The target is the cyclin-dependent kinases regulatory subunit from Alveolata.

Target sequence: MPHYPDEIEYSEKYVDDRFEYRHVLLPKAVAKDMYKLTGAKRLLEEDEWRNLGVTQSRGWAHYEIHRPEPHILLFRRLLGTDPQTGKVPDAKVADAAAGAGRQ

Starting minibinder sequence: SPPGMEEYGLEKEGFKIYLYKIEDEFYIYAQLGKIVVLIKFNKDGAIVKTSSKKFAKILKKFLKKIAELFEEKKPEELEKLLEEIYKELKKASQ

The two are predicted to dock like this:
Amino acid sequence: MPHYPDEIEYSEKYVDDRFEYRHVLLPKAVAKDMYKLTGAKRLLEEDEWRNLGVTQSRGWAHYEIHRPEPHILLFRRLLGTDPQTGKVPDAKVADAAAGAGRQ
Amino acid sequence: SPPGMEEYGLEKEGFKIYLYKIEDEFYIYAQLGKIVVLIKFNKDGAIVKTSSKKFAKILKKFLKKIAELFEEKKPEELEKLLEEIYKELKKASQ
Repeated sequence: MPHYPDEIEYSEKYVDDRFEYRHVLLPKAVAKDMYKLTGAKRLLEEDEWRNLGVTQSRGWAHYEIHRPEPHILLFRRLLGTDPQTGKVPDAKVADAAAGAGRQ
Repeated sequence: SPPGMEEYGLEKEGFKIYLYKIEDEFYIYAQLGKIVVLIKFNKDGAIVKTSSKKFAKILKKFLKKIAELFEEKKPEELEKLLEEIYKELKKASQ
């Protein structure tokens, strides 16, 4: 049975060498609205997940669909993103790109 | 949800643990409060997405057994394995 919380839940953040990540879990009613919008077949745009009621700072991207439970939204943003603008200063973009090359 | 998805889950004392099989892929979802672990795996390897390396390390011990029990169609043993996983995560959370 798919996991549906009673209200939108936000995981704590975690990081790798390029990105910070967060999972956002949608309640069943909100997930139903998402399914009407996208069929769980495409990623949500920022205005779309904000209209669903997800509240978080700027720069986050819904980057992958979790196939078993698509209402568990997988978010990431580049390390060093300014939460007020959603953008990374030029020097930090260079550092993040170098780190990704070391996979 | 994809047709033919197999799912087993346990929710107990704030823990939520789910095991899935879709085609030839296996998944683990585990949650305690704001801690989350997602693991996608098959015979070739695993991708781990987690806020807790400790929980992920514990869950990784079970990957082979989870896949075996799904492939052998042993639902009662999968439910028993969920209980074992829960007990190990609970011990690690204290």

Every complex described here is a model, and every binding outcome is a prediction drawn from such models rather than a measurement.

Is P2Q/Y27V in the binder likely to harm binding? Yes, it is predicted to be harmful, so the starting design remains the incumbent. Binder loop position 2 only grazes target R67, as proline or glutamine. On strand 3, valine still meets target P68, as tyrosine does. An aromatic ring probably covers proline better, but this variant cannot separate the two changes.

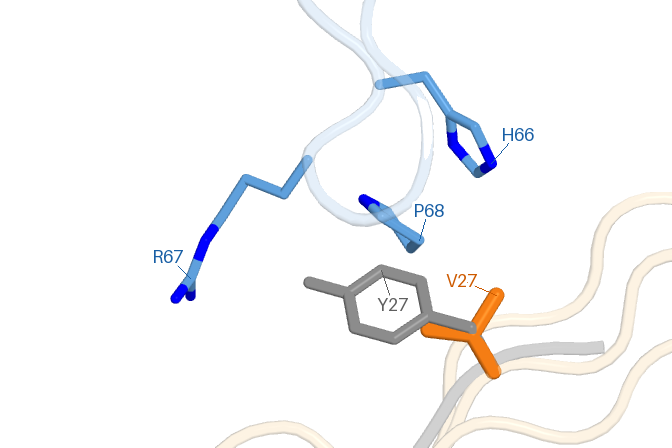
Y27V beside target H66, R67 and P68, with the old side chain gray, the new one orange and target residues blue. In every panel, a dashed line is a polar contact in that particular model; some don't hold up in repeat predictions, and the text doesn't count them.

How does L81I alter the way the binder recognises the target? Predicted recognition is about the same, and the incumbent stays. Neither side chain at this helix 2 position makes a lasting target contact. Elsewhere, binder Y18 gains contact with target P2, while binder K16 and Y29 stop resting against target H3.

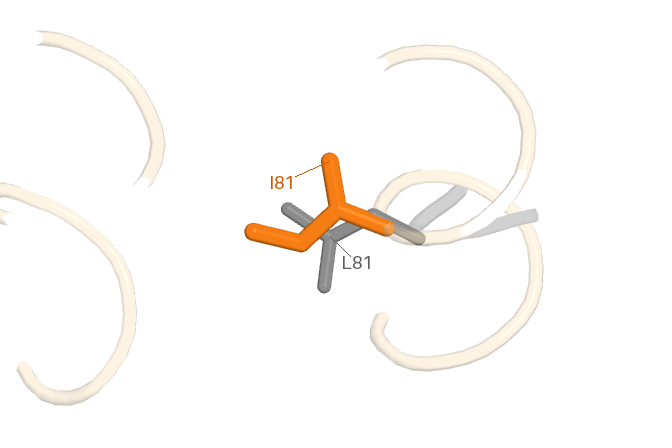
L81I, with no target residue near enough to be drawn.

Does Y27R/I35W give the target a stronger partner than the incumbent? No, it is predicted to give a far weaker one and is dropped. In the incumbent, Y27 lies against target P68, and I35 on strand 4 just brushes target E12. The variant cannot be placed reliably on the target. Losing the ring, adding a charge near target R67 or introducing a bulky tryptophan could each contribute.

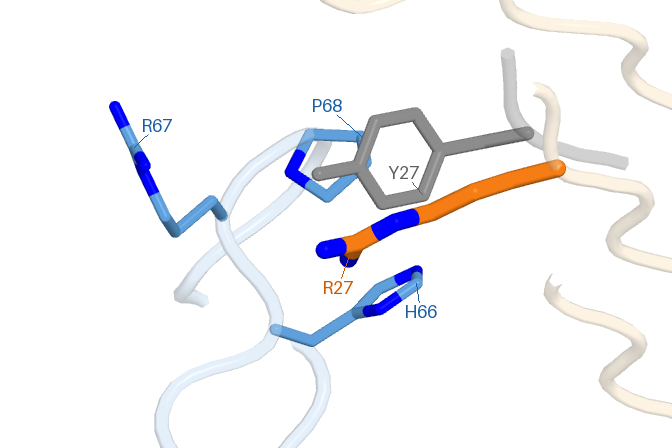
Y27R with target H66, R67 and P68.

Y27I: keep or toss, binding-wise? Toss; predicted binding worsens. Isoleucine still touches target P68, but binder L38 loses its packing with target H23 and H66. Binder E7 also ends up near the like-charged target E69, while binder Y18 gains contact with target M1. This single change suggests that the tyrosine ring helps seat the wider sheet in a way a branched aliphatic group does not.

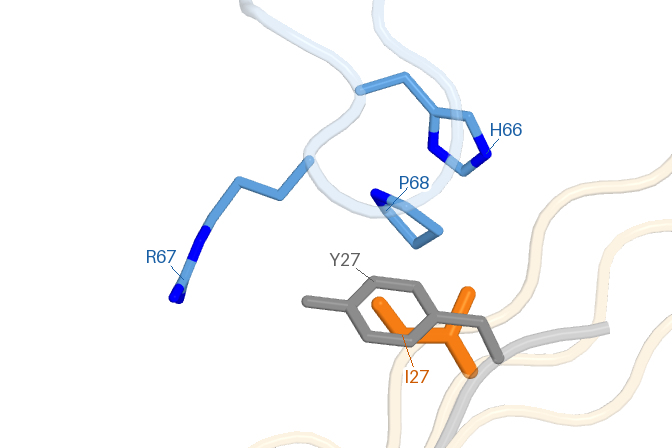
Y27I with target H66, R67 and P68.

Is the T50M variant worse at binding the target than the incumbent? Yes, it is predicted to be worse, so threonine stays. This binder loop position only skims target Y14 before and after the change, and the contacts do not explain the loss.

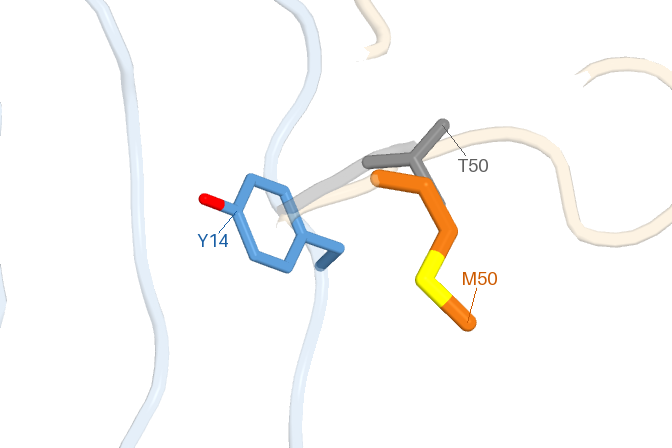
T50M beside target Y14.

Is Y20I/F26Y likely to harm binding? No, it is predicted to help, and the variant becomes the incumbent. On strand 2, binder I20 keeps the tyrosine's packing against target P68 and E69 but gives up its hydrogen bond to E69. Position 26 on strand 3 has no stable target contact in either form. Binder P2 now meets target R67 and binder Y29 meets target E69, while binder M5 leaves target P68. A smaller residue at 20 may let the sheet settle against this target loop, though neither change can be credited alone.

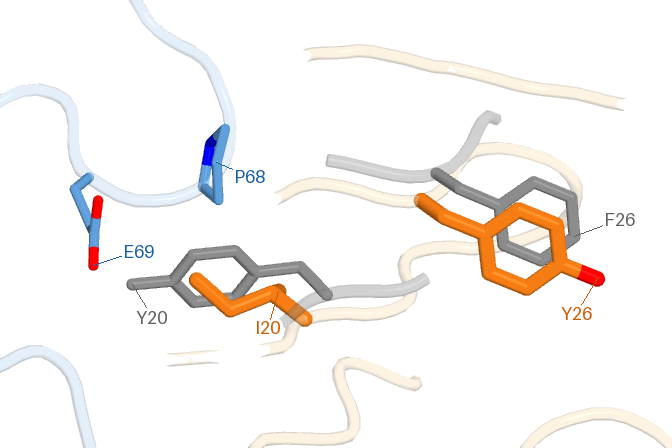
Y20I/F26Y with target P68 and E69.

How does S1R affect recognition of the target? Predicted recognition worsens, and the incumbent stands. The binder's N-terminal serine lightly touches target P2, whereas arginine finds no steady partner. So faint a contact offers little explanation for the decline.

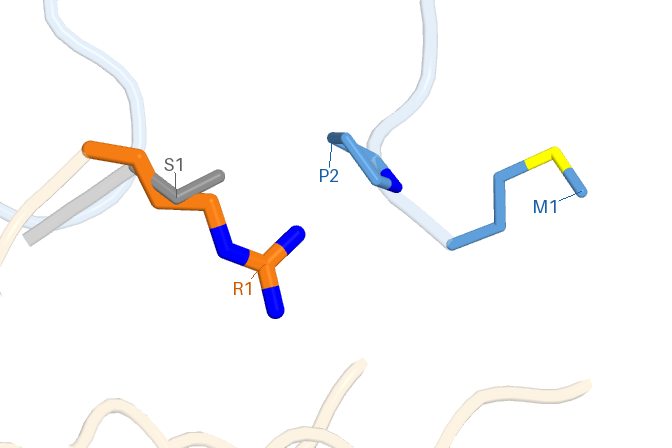
S1R near target M1 and P2.

Does T50W/S51M offer the target a stronger partner than the incumbent? No, the prediction is a much weaker one, so both changes are discarded. In this binder loop, W50 presses against target Y14, which threonine only grazes. Binder M51 spreads over target S11, E12 and Y14 but lacks the serine's hydrogen bond to E12. Further away, binder P2 loses target R67, and binder Y29 loses target L25 and E69. The added bulk may shift the binder, trading a polar bond and distant packing for local contact.

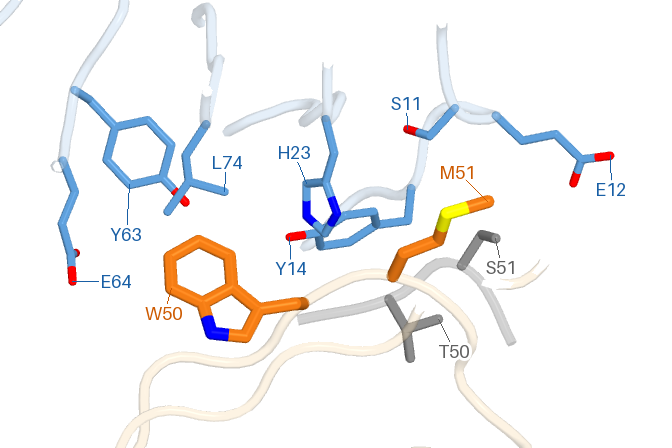
T50W/S51M among target residues including S11, E12, Y14 and H23.

K49L: keep or toss for binding? Toss; modelled binding worsens sharply. On strand 5, binder K49 forms a salt bridge with target E64 and a backbone hydrogen bond to target H23. Leucine loses both and leans on target Y14 instead. Binder M5 and K34 gain packing, but binder P2 and Y29 lose the same contacts as in the previous variant. The charge pair probably anchors this side of the interface in a way hydrophobic contact cannot.

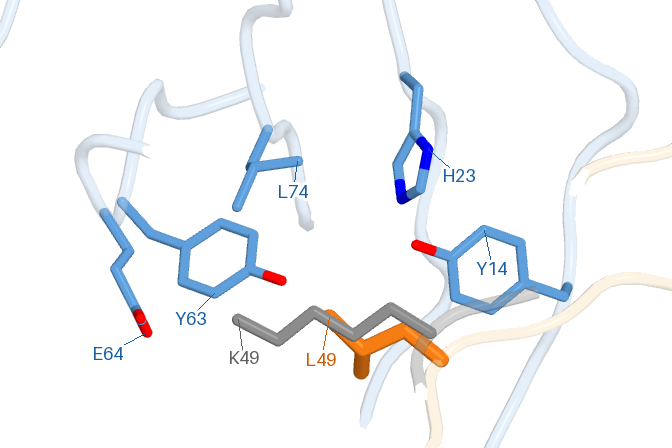
K49L with target Y14, H23, Y63, E64 and L74.

Is the E7F/T50I variant worse at binding than the incumbent? Yes, it is predicted to be far worse and is set aside. Binder E7 on strand 1 lies against target M1 and hydrogen-bonds to its backbone, despite sitting near the acidic target E69. Binder T50 brushes target Y14 and H23. No dependable bound arrangement emerges for the variant. A phenylalanine side chain cannot make that hydrogen bond, but either change could be responsible.

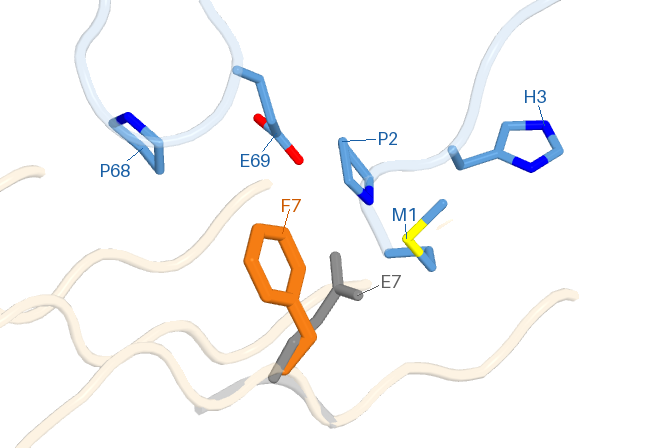
E7F, laid onto the earlier design's pose, with target M1, P2, H3, P68 and E69.

Is Y29D likely to be harmful to binding? No, it is predicted to be beneficial, and it joins Y20I/F26Y in the incumbent. On strand 3, the tyrosine lies against target L25, E69 and I72. Aspartate instead contacts target H66 and hydrogen-bonds to it. Binder Y18 also gains a hydrogen bond to target H3, and binder S51 gains packing with target E12. These gains apparently outweigh placing an acid near target E69, suggesting that position 29 benefits more from polar bonding than from aromatic bulk.

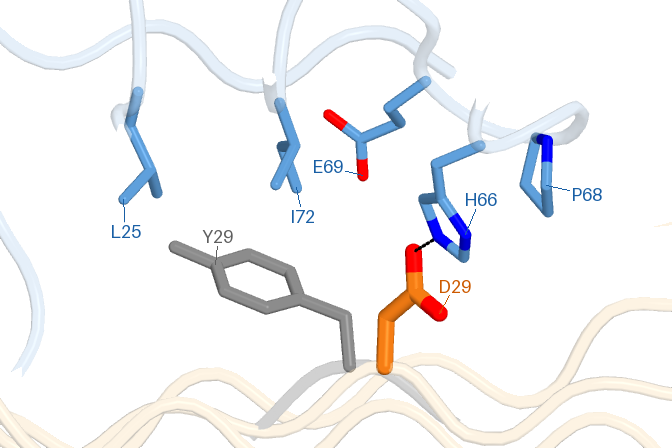
Y29D with target L25, H66, P68, E69 and I72.

How does T50E alter the binder's recognition of the target? Predicted recognition becomes far worse, so the change is rejected. Threonine has only glancing contact with target Y14 and H23, yet with glutamate the model finds no convincing placement. The contacts leave this unexplained. Since methionine also fares poorly, the binder's loop may need a small polar residue here to hold its shape.

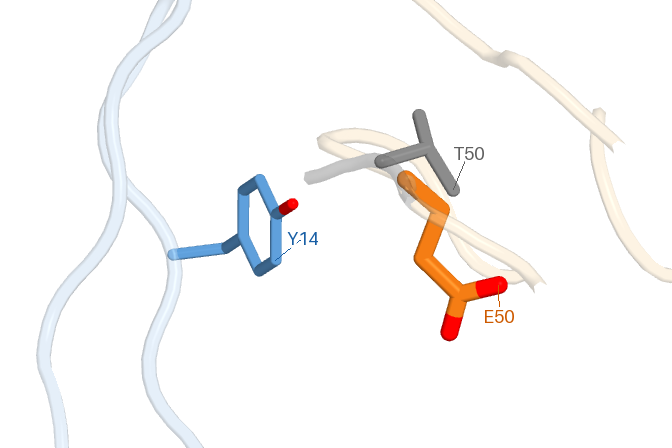
T50E, laid onto the earlier design's pose, beside target Y14.

Does I22M give the target a stronger partner than the incumbent? No, it is predicted to give a roughly equivalent one, and isoleucine stays. Either side chain on strand 2 rests against target R67 and P68, so both hydrophobic shapes seem to serve.

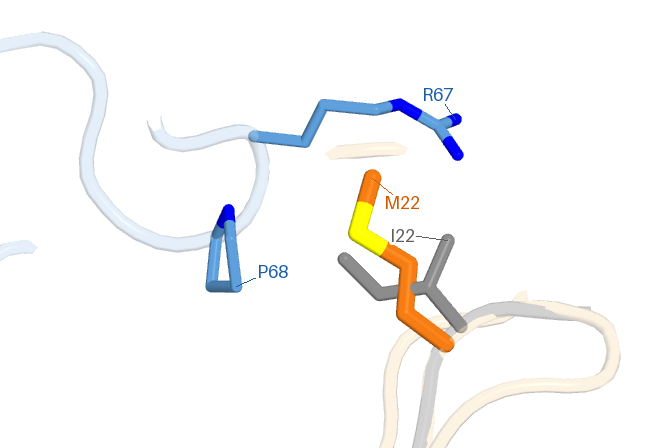
I22M with target R67 and P68.

D29R: keep or toss, binding-wise? Keep; predicted binding improves, making this variant the incumbent. Arginine gives up the aspartate's contacts with target H66, but forms a salt bridge with target E69, hydrogen-bonds to the backbone of target H3 and lies against target I72. Binder E7 is also no longer close to target E69. Turning repulsion into attraction plausibly outweighs the lost bond from binder Y18 to target H3 and the lost packing of binder S51 with target Y14.

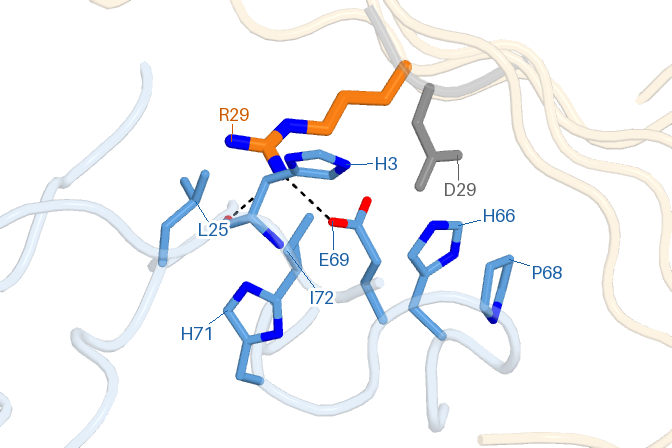
D29R among target residues including H3, H66, E69 and I72.

Is the E7D variant worse at binding than the incumbent? No, it is predicted to be about equivalent, and glutamate is retained. In the incumbent, E7 hydrogen-bonds to target H3 and the backbone of target M1, and also rests against H3. The shorter aspartate keeps only the bond to H3, while binder P2 and S51 lose some packing. That remaining bond may be enough at this position.

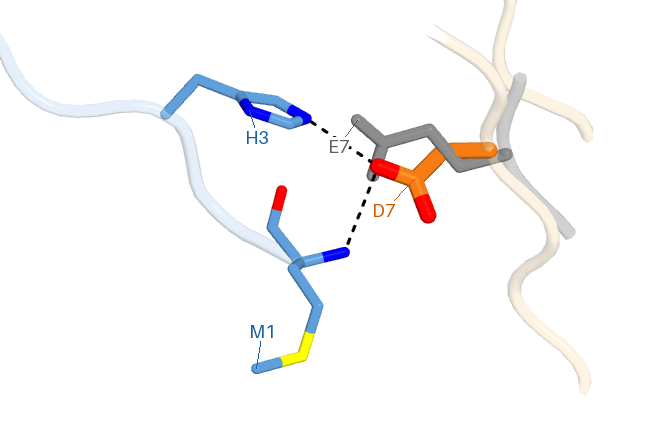
E7D with target M1 and H3.

Is Y27I likely to harm binding in the present incumbent? Yes, the predicted harm is large, and tyrosine stays. Isoleucine again keeps contact with target P68, but binder P2 and I22 both lose target R67. New contacts from binder M5 to target P68 and binder S51 to target Y14 evidently do not compensate. Once more, the ring seems to support packing beyond its own.

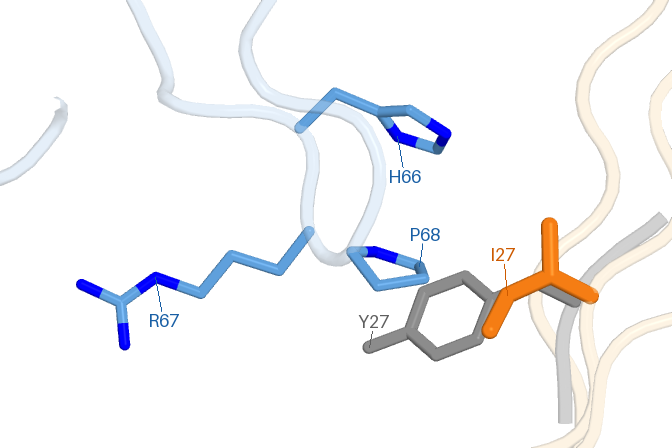
Y27I beside target H66, R67 and P68.

How does Y27E change recognition of the target? Predicted recognition worsens greatly, and the incumbent holds. The ring that covers target P68 is gone, and the variant has no trustworthy modelled position. A carboxylate is probably a poor match for proline's nonpolar surface, even with the positive target R67 nearby.

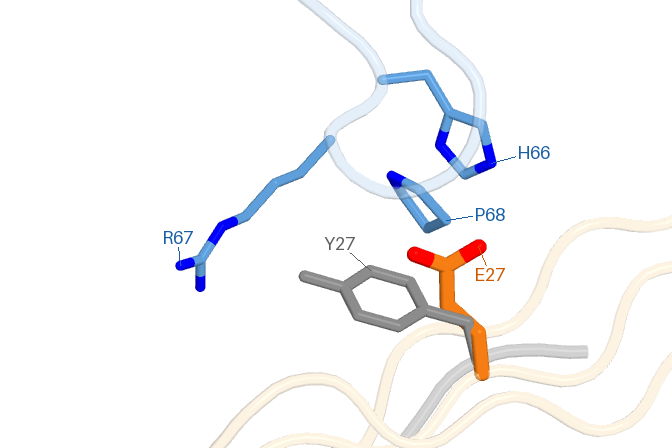
Y27E with target H66, R67 and P68.

The best design overall carries Y20I/F26Y/Y29R. It is predicted to bind far better than the start, and its interface is modelled with confidence.

Final sequence: SPPGMEEYGLEKEGFKIYLIKIEDEYYIRAQLGKIVVLIKFNKDGAIVKTSSKKFAKILKKFLKKIAELFEEKKPEELEKLLEEIYKELKKASQ

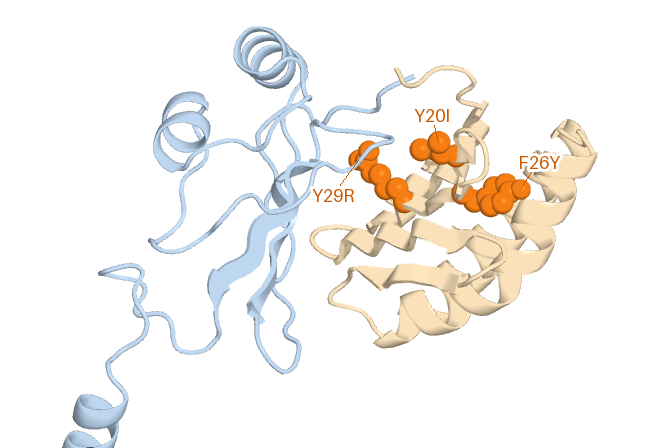
The whole final complex, with the target pale blue, the binder pale orange and the side chains that differ from the start as orange spheres.

The predictions favor a binder that covers target P68 with Y27 and hydrophobic residues at 20 and 22. Isoleucine and methionine both serve at 22, while the benefit of I20 is seen only together with Y26. Around this patch they favor complementary charges: binder R29 with target E69, binder K49 with target E64, and binder E23, never varied, with target R67. Either acid at binder position 7 can bond to target H3, and the small binder S51 bonds to target E12. Binder Q31, K34, V36 and L38, also unvaried, extend the interface over target E9, S11, E12, H23 and H66.

The predictions disfavor replacing the binder's ring at 27 with an aliphatic or charged group, trading its K49 for leucine, and putting longer side chains at its positions 1 and 50, even though those two hardly reach the target.